The target was pancreas/duodenum homeobox protein 1 from Desulfotignum.

Target sequence: MNQNALKSIFTRDFCDTLLPPHTSDRFFEALYGDVSEGAYDIRLECLSVKPETVELGFHLIQRPGKCLVCSLTHGLPKVFARHPLIDIKGMVQKIKDVGVPVKDWRLGHTNEKNNTLHVIPFYLDMATP

Starting minibinder sequence: GEEEEEEEELLIVIIELLEILKDMLAYLRKEREKDISEEIISQLKRDIRLLERNIREMRRRRA

All structures and binding effects were computed with a model, and none was measured.

Step 1 introduced Asn54Val into helix 2 of the binder, and computed binding fell sharply relative to the starting design, which served as the reference. Asn54 had hydrogen-bonded to the backbone of target Ala30 and Leu31, whereas the variant could not be placed reliably on the target. A valine side chain cannot form hydrogen bonds, so the loss of this polar anchor was the likely cause.

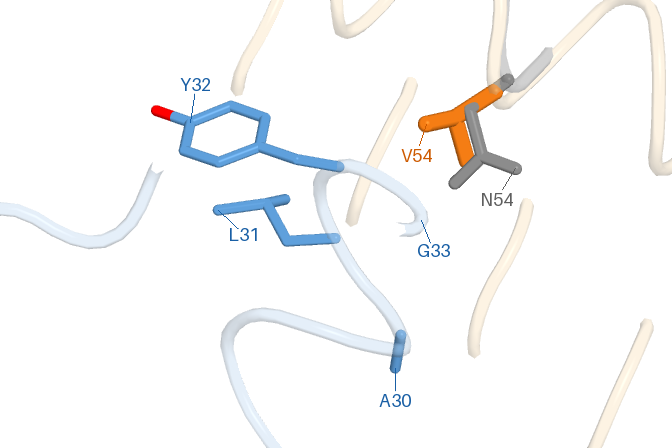
Asn54Val is overlaid on the earlier design's pose beside target Ala30, Leu31, Tyr32 and Gly33, with the old side chain gray, the new one orange and target residues blue. Only one of the repeated predictions is pictured each time, with dashes for its possible hydrogen bonds; the text follows the consensus of the predictions, so the two can differ.

In step 2, Met24Leu/Leu50Val came out far behind in the prediction. In the reference, Met24 in helix 1 rested against target Leu72, and Leu50 in helix 2 against target Tyr32 and Glu37. No dependable binding mode emerged for the variant. Both replacements kept hydrophobic character but shortened the side chain's reach, which may have loosened the packing, although their effects could not be separated.

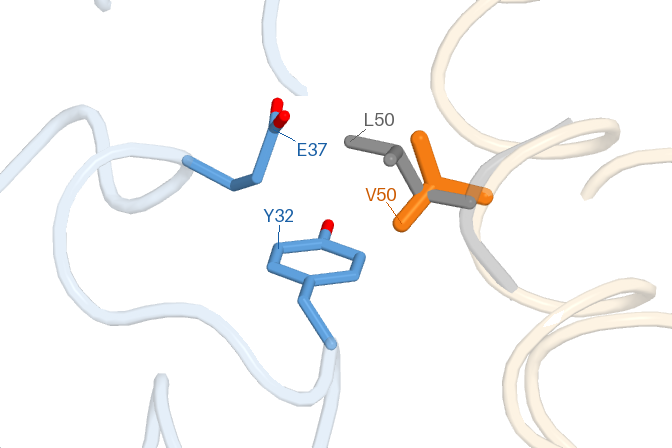
Leu50Val is shown with target Tyr32 and Glu37.

The Ile20Met/Leu50Phe variant of step 3 was markedly inferior by the score. Ile20 in helix 1 had lain over target Gly75, where the absence of a side chain lets a helix approach closely. The variant's position on the target was uncertain. A longer methionine over that glycine, or a bulky ring beside target Tyr32 and Glu37, could have disturbed the fit.

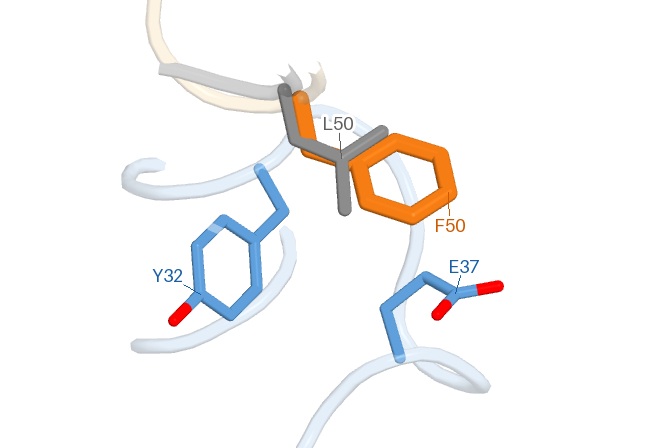
Leu50Phe is drawn next to target Tyr32 and Glu37.

With Leu10Asn in step 4, computed binding went down. Leu10 in helix 1 had contacted target Ala30. The asparagine kept that contact and added hydrogen bonds to the Ala30 backbone and to target His83. These bonds apparently did not repay the loss of nonpolar surface and the cost of stripping water from an amide.

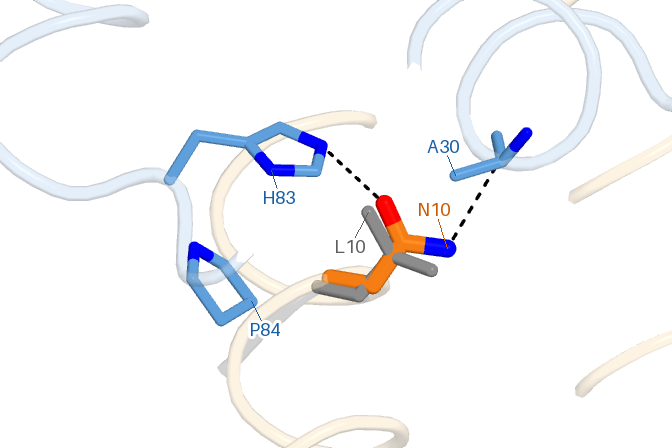
Leu10Asn appears with target Ala30, His83 and Pro84.

Step 5 combined Leu21Arg/Leu50Val and left computed binding essentially unchanged, so the pair was not adopted. In helix 1, the packing of Leu21 against target Leu72 gave way to hydrogen bonds from arginine to the backbone of target Ser71 and Leu72. Val50 still reached target Tyr32 and Glu37. Elsewhere, binder Ile40 gained a contact with target Leu72, and binder Glu9 lost one with target Pro84. Valine was thus tolerated at position 50 in this setting, which cast suspicion on Met24Leu in step 2, although Arg21 might have offset a cost here.

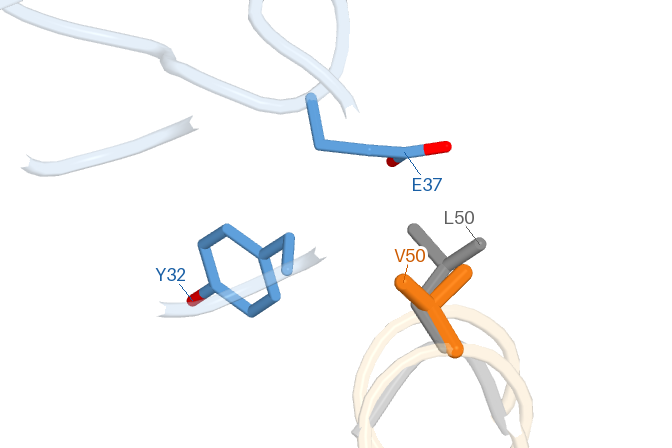
Target Tyr32 and Glu37 are shown around Leu50Val.

Leu21Glu/Arg53Glu, in step 6, was level with the reference by the score and was not retained. Glu21 lay against target Leu72 as the leucine had. Arg53 in helix 2 had only grazed target Tyr32, and Glu53 made no persistent contact, while binder Asp47 came to rest on that tyrosine. Tolerance of both a new charge and a charge reversal suggested that neither replaced side chain was critical.

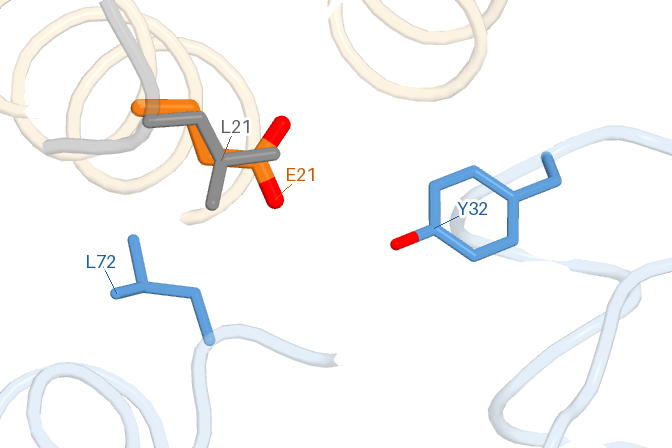
Leu21Glu is shown with target Tyr32 and Leu72.

In step 7, Leu17Asn/Glu39Arg came out ahead in the prediction and became the reference. Asn17 in helix 1 kept the leucine's contacts with target Leu31 and Val79. In helix 2, Glu39 had touched only target Cys70, whereas the longer arginine also reached target Cys67. Binder Leu10 and Asp47 gained contacts with target Leu85 and Tyr32, respectively, and binder Val13 lost its contact with target Val79. Broader packing may explain the gain, but neither replacement was tested alone.

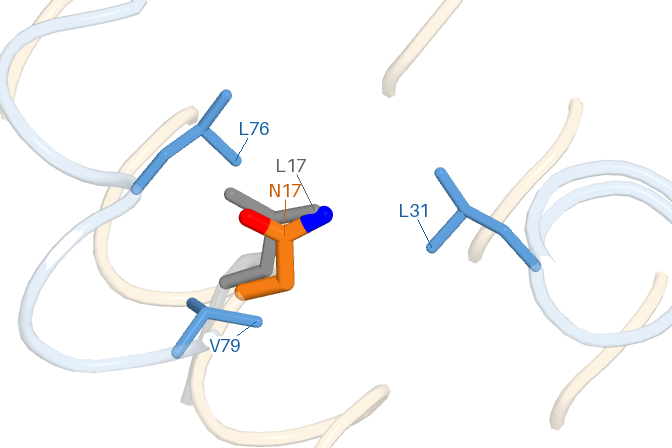
Leu17Asn is drawn among target Leu31, Leu76 and Val79.

Step 8 tested Met24Glu/Gln43Asn, which was expected to hurt binding relative to the new reference. Glu24 preserved the methionine's contact with target Leu72 and added packing and a hydrogen bond with target His74. Asn43 in helix 2 stayed against target Cys70 and gained a hydrogen bond to its backbone, while binder Asn17 lost touch with target Leu31. Partly burying a carboxylate beside a leucine may have cost more than the new bonds returned.

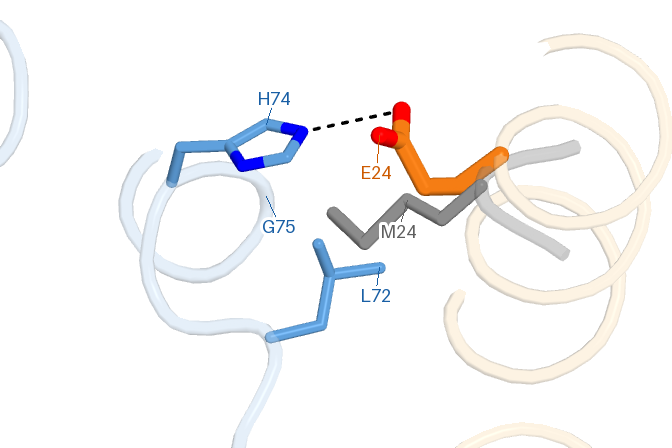
Met24Glu appears beside target Leu72, His74 and Gly75.

Glu9Ala/Arg39Ala made no appreciable difference to computed binding in step 9, and the reference was kept. Position 9 in helix 1 lost its salt bridge to target Arg82 but still touched target Pro84. Ala39 lost target Cys67 and only brushed target Cys70. Both long, charged side chains therefore seemed dispensable, which weakened the case that the reach of Arg39 explained step 7.

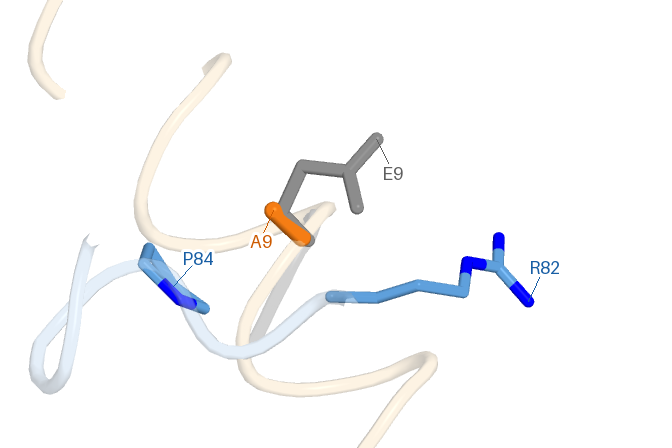
Glu9Ala is shown with target Arg82 and Pro84.

In step 10, Leu51Phe sent computed binding steeply down. The phenylalanine in helix 2 contacted target Leu31 and Tyr32, as the leucine had. Binder Asp47 gained a hydrogen bond to target Tyr32, and binder Asn17 lost its contact with target Leu31. These modest changes did not account for so large an effect, though the ring may have been too bulky for the site.

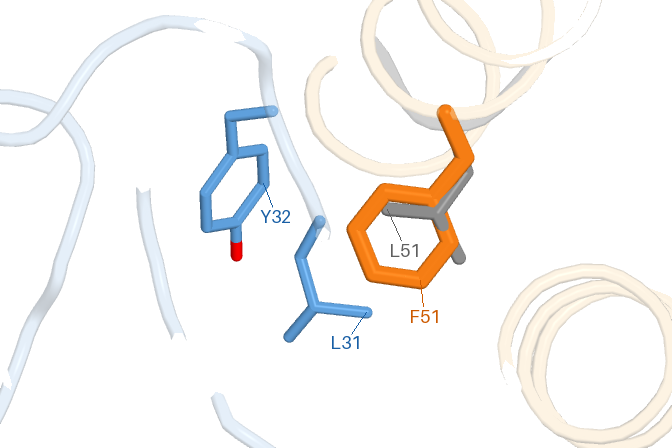
Leu51Phe is drawn against target Leu31 and Tyr32.

The Leu10Glu replacement of step 11 was far inferior by the score. Leu10 had sat among target Ala30, Pro84 and Leu85, and the variant yielded no trustworthy complex. Together with step 4, this suggested that the patch favored a nonpolar side chain, penalizing a neutral amide and penalizing a charge more heavily.

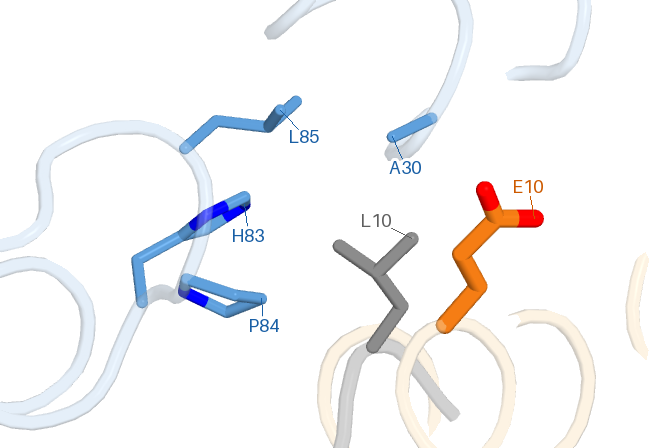
Leu10Glu appears with target Ala30, His83, Pro84 and Leu85.

Step 12 introduced Glu6Leu, and computed binding went up, so the replacement was carried forward. Both side chains, near the start of helix 1, contacted target Pro84, and in the variant binder Val13 touched that proline as well. Leucine probably offered the nonpolar proline ring a better partner than glutamate did.

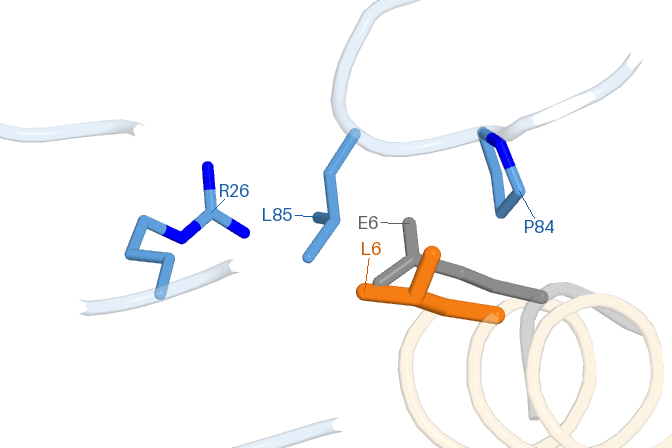
Glu6Leu is shown near target Arg26, Pro84 and Leu85.

Glu9Met/Asn54Tyr, in step 13, finished far behind the updated reference in the prediction. Glu9 had touched target Pro84, while Asn54 had bonded to the backbone of target Ala30 and Leu31 and leaned on target Tyr32. The variant had no reliably modelled placement. Because position 9 had tolerated alanine and position 54 had not tolerated valine, loss of the small amide was the likelier cause, although this step did not isolate it.

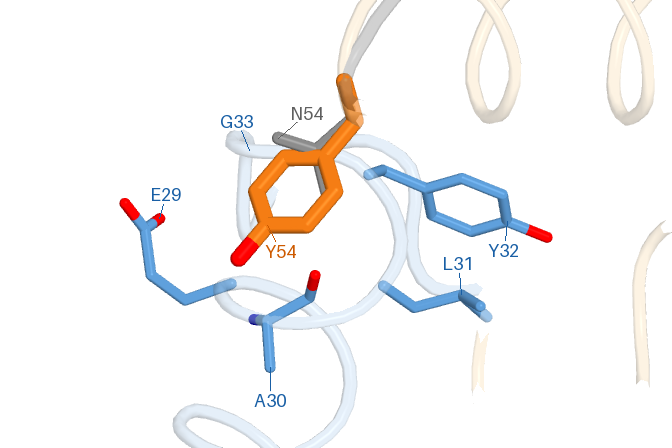
Asn54Tyr is superimposed on the earlier design's pose with target Glu29, Ala30, Leu31, Tyr32 and Gly33.

In step 14, Gln43Met was expected neither to help nor to hurt, and it was not kept. Methionine lay against target Cys70 just as glutamine had, suggesting that this contact did not depend on an amide.

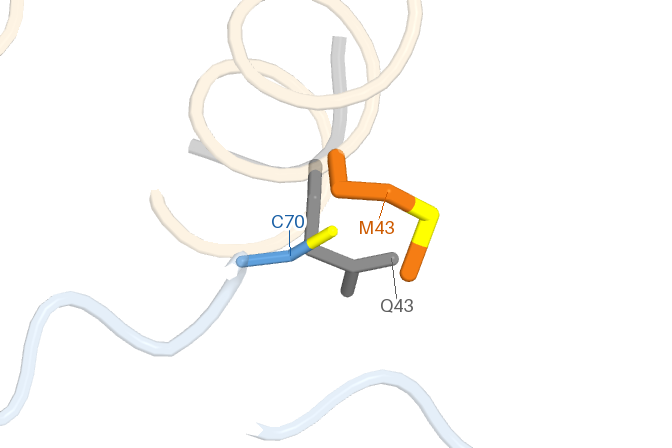
Gln43Met is drawn beside target Cys70.

Step 15 paired Gln43Asn/Asp47Ser, and the variant roughly tied with the reference by the score without displacing it. The smaller helix 2 side chains maintained the existing contacts, Asn43 with target Cys70 and Ser47 with target Tyr32. This tolerance of Asn43 pointed to Met24Glu as the more probable liability in step 8.

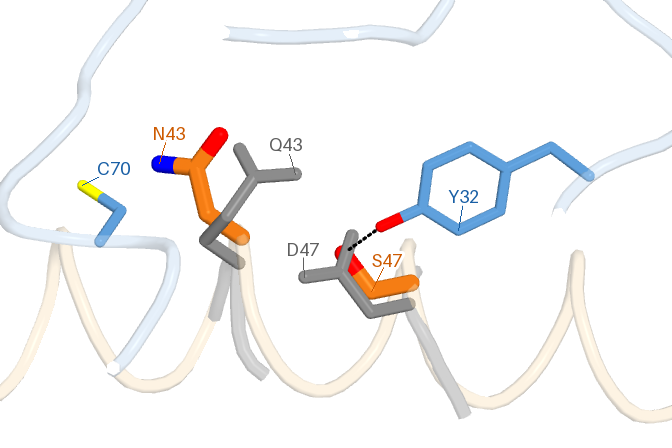
Gln43Asn/Asp47Ser is shown with target Tyr32 and Cys70.

In step 16, Glu16Leu/Gln43His was superior by the score and was adopted. In the reference, Glu16 in helix 1 had packed against target Arg82 and formed a salt bridge with it. Leucine gave up the bridge, kept the packing and added target Val79, while His43 simply maintained the contact with target Cys70. Given the apparent indifference of position 43 in steps 14 and 15, the added hydrophobic contact of Leu16 was a plausible but unproven source of the gain.

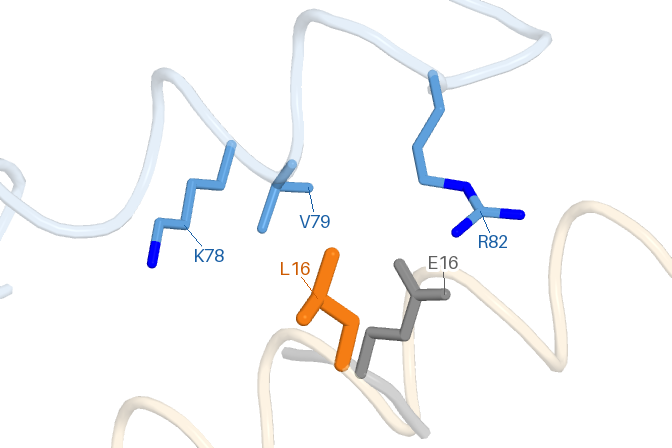
Glu16Leu appears with target Lys78, Val79 and Arg82.

The best design overall carried Glu6Leu/Glu16Leu/Leu17Asn/Glu39Arg/Gln43His. It came out far ahead of the starting design in the prediction, and its interface was modelled with confidence.

Final sequence: GEEEELEEELLIVIILNLEILKDMLAYLRKEREKDISERIISHLKRDIRLLERNIREMRRRRA

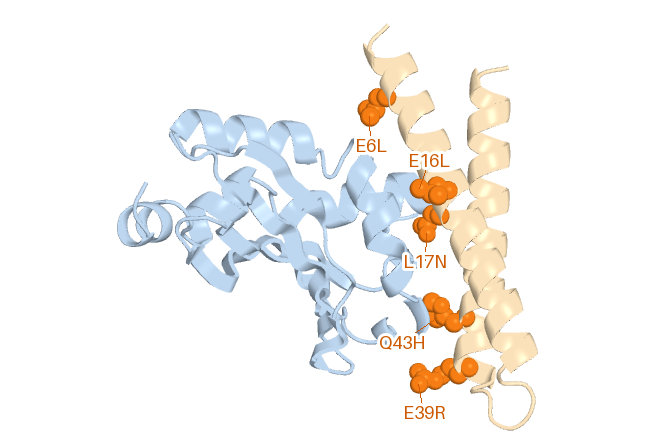
The whole final complex is shown with the target pale blue, the binder pale orange and the side chains that differ from the start as orange spheres.

Overall, the predictions favored a largely nonpolar face on binder helix 1, with Leu6 against target Pro84, Leu10 among target Ala30, Pro84 and Leu85, and probably Leu16 against target Val79 and Arg82. On helix 2 they favored Asn54 as a small hydrogen-bonding partner for the backbone of target Ala30 and Leu31, and leucine over an aromatic ring at position 51, against target Leu31 and Tyr32. Paired replacements gave weaker support for keeping Ile20 over target Gly75, Met24 against target Leu72 and His74, and Asn17 beside target Val79. Binder positions 9, 21, 39, 43, 47 and 53 appeared permissive, and position 50 accepted valine in one pairing. The predictions disfavored polar or charged residues at position 10, added bulk at 51, loss of the amide at 54 and probably a negative charge at 24. Extra hydrogen bonds or salt bridges were not in themselves a sign of stronger computed binding.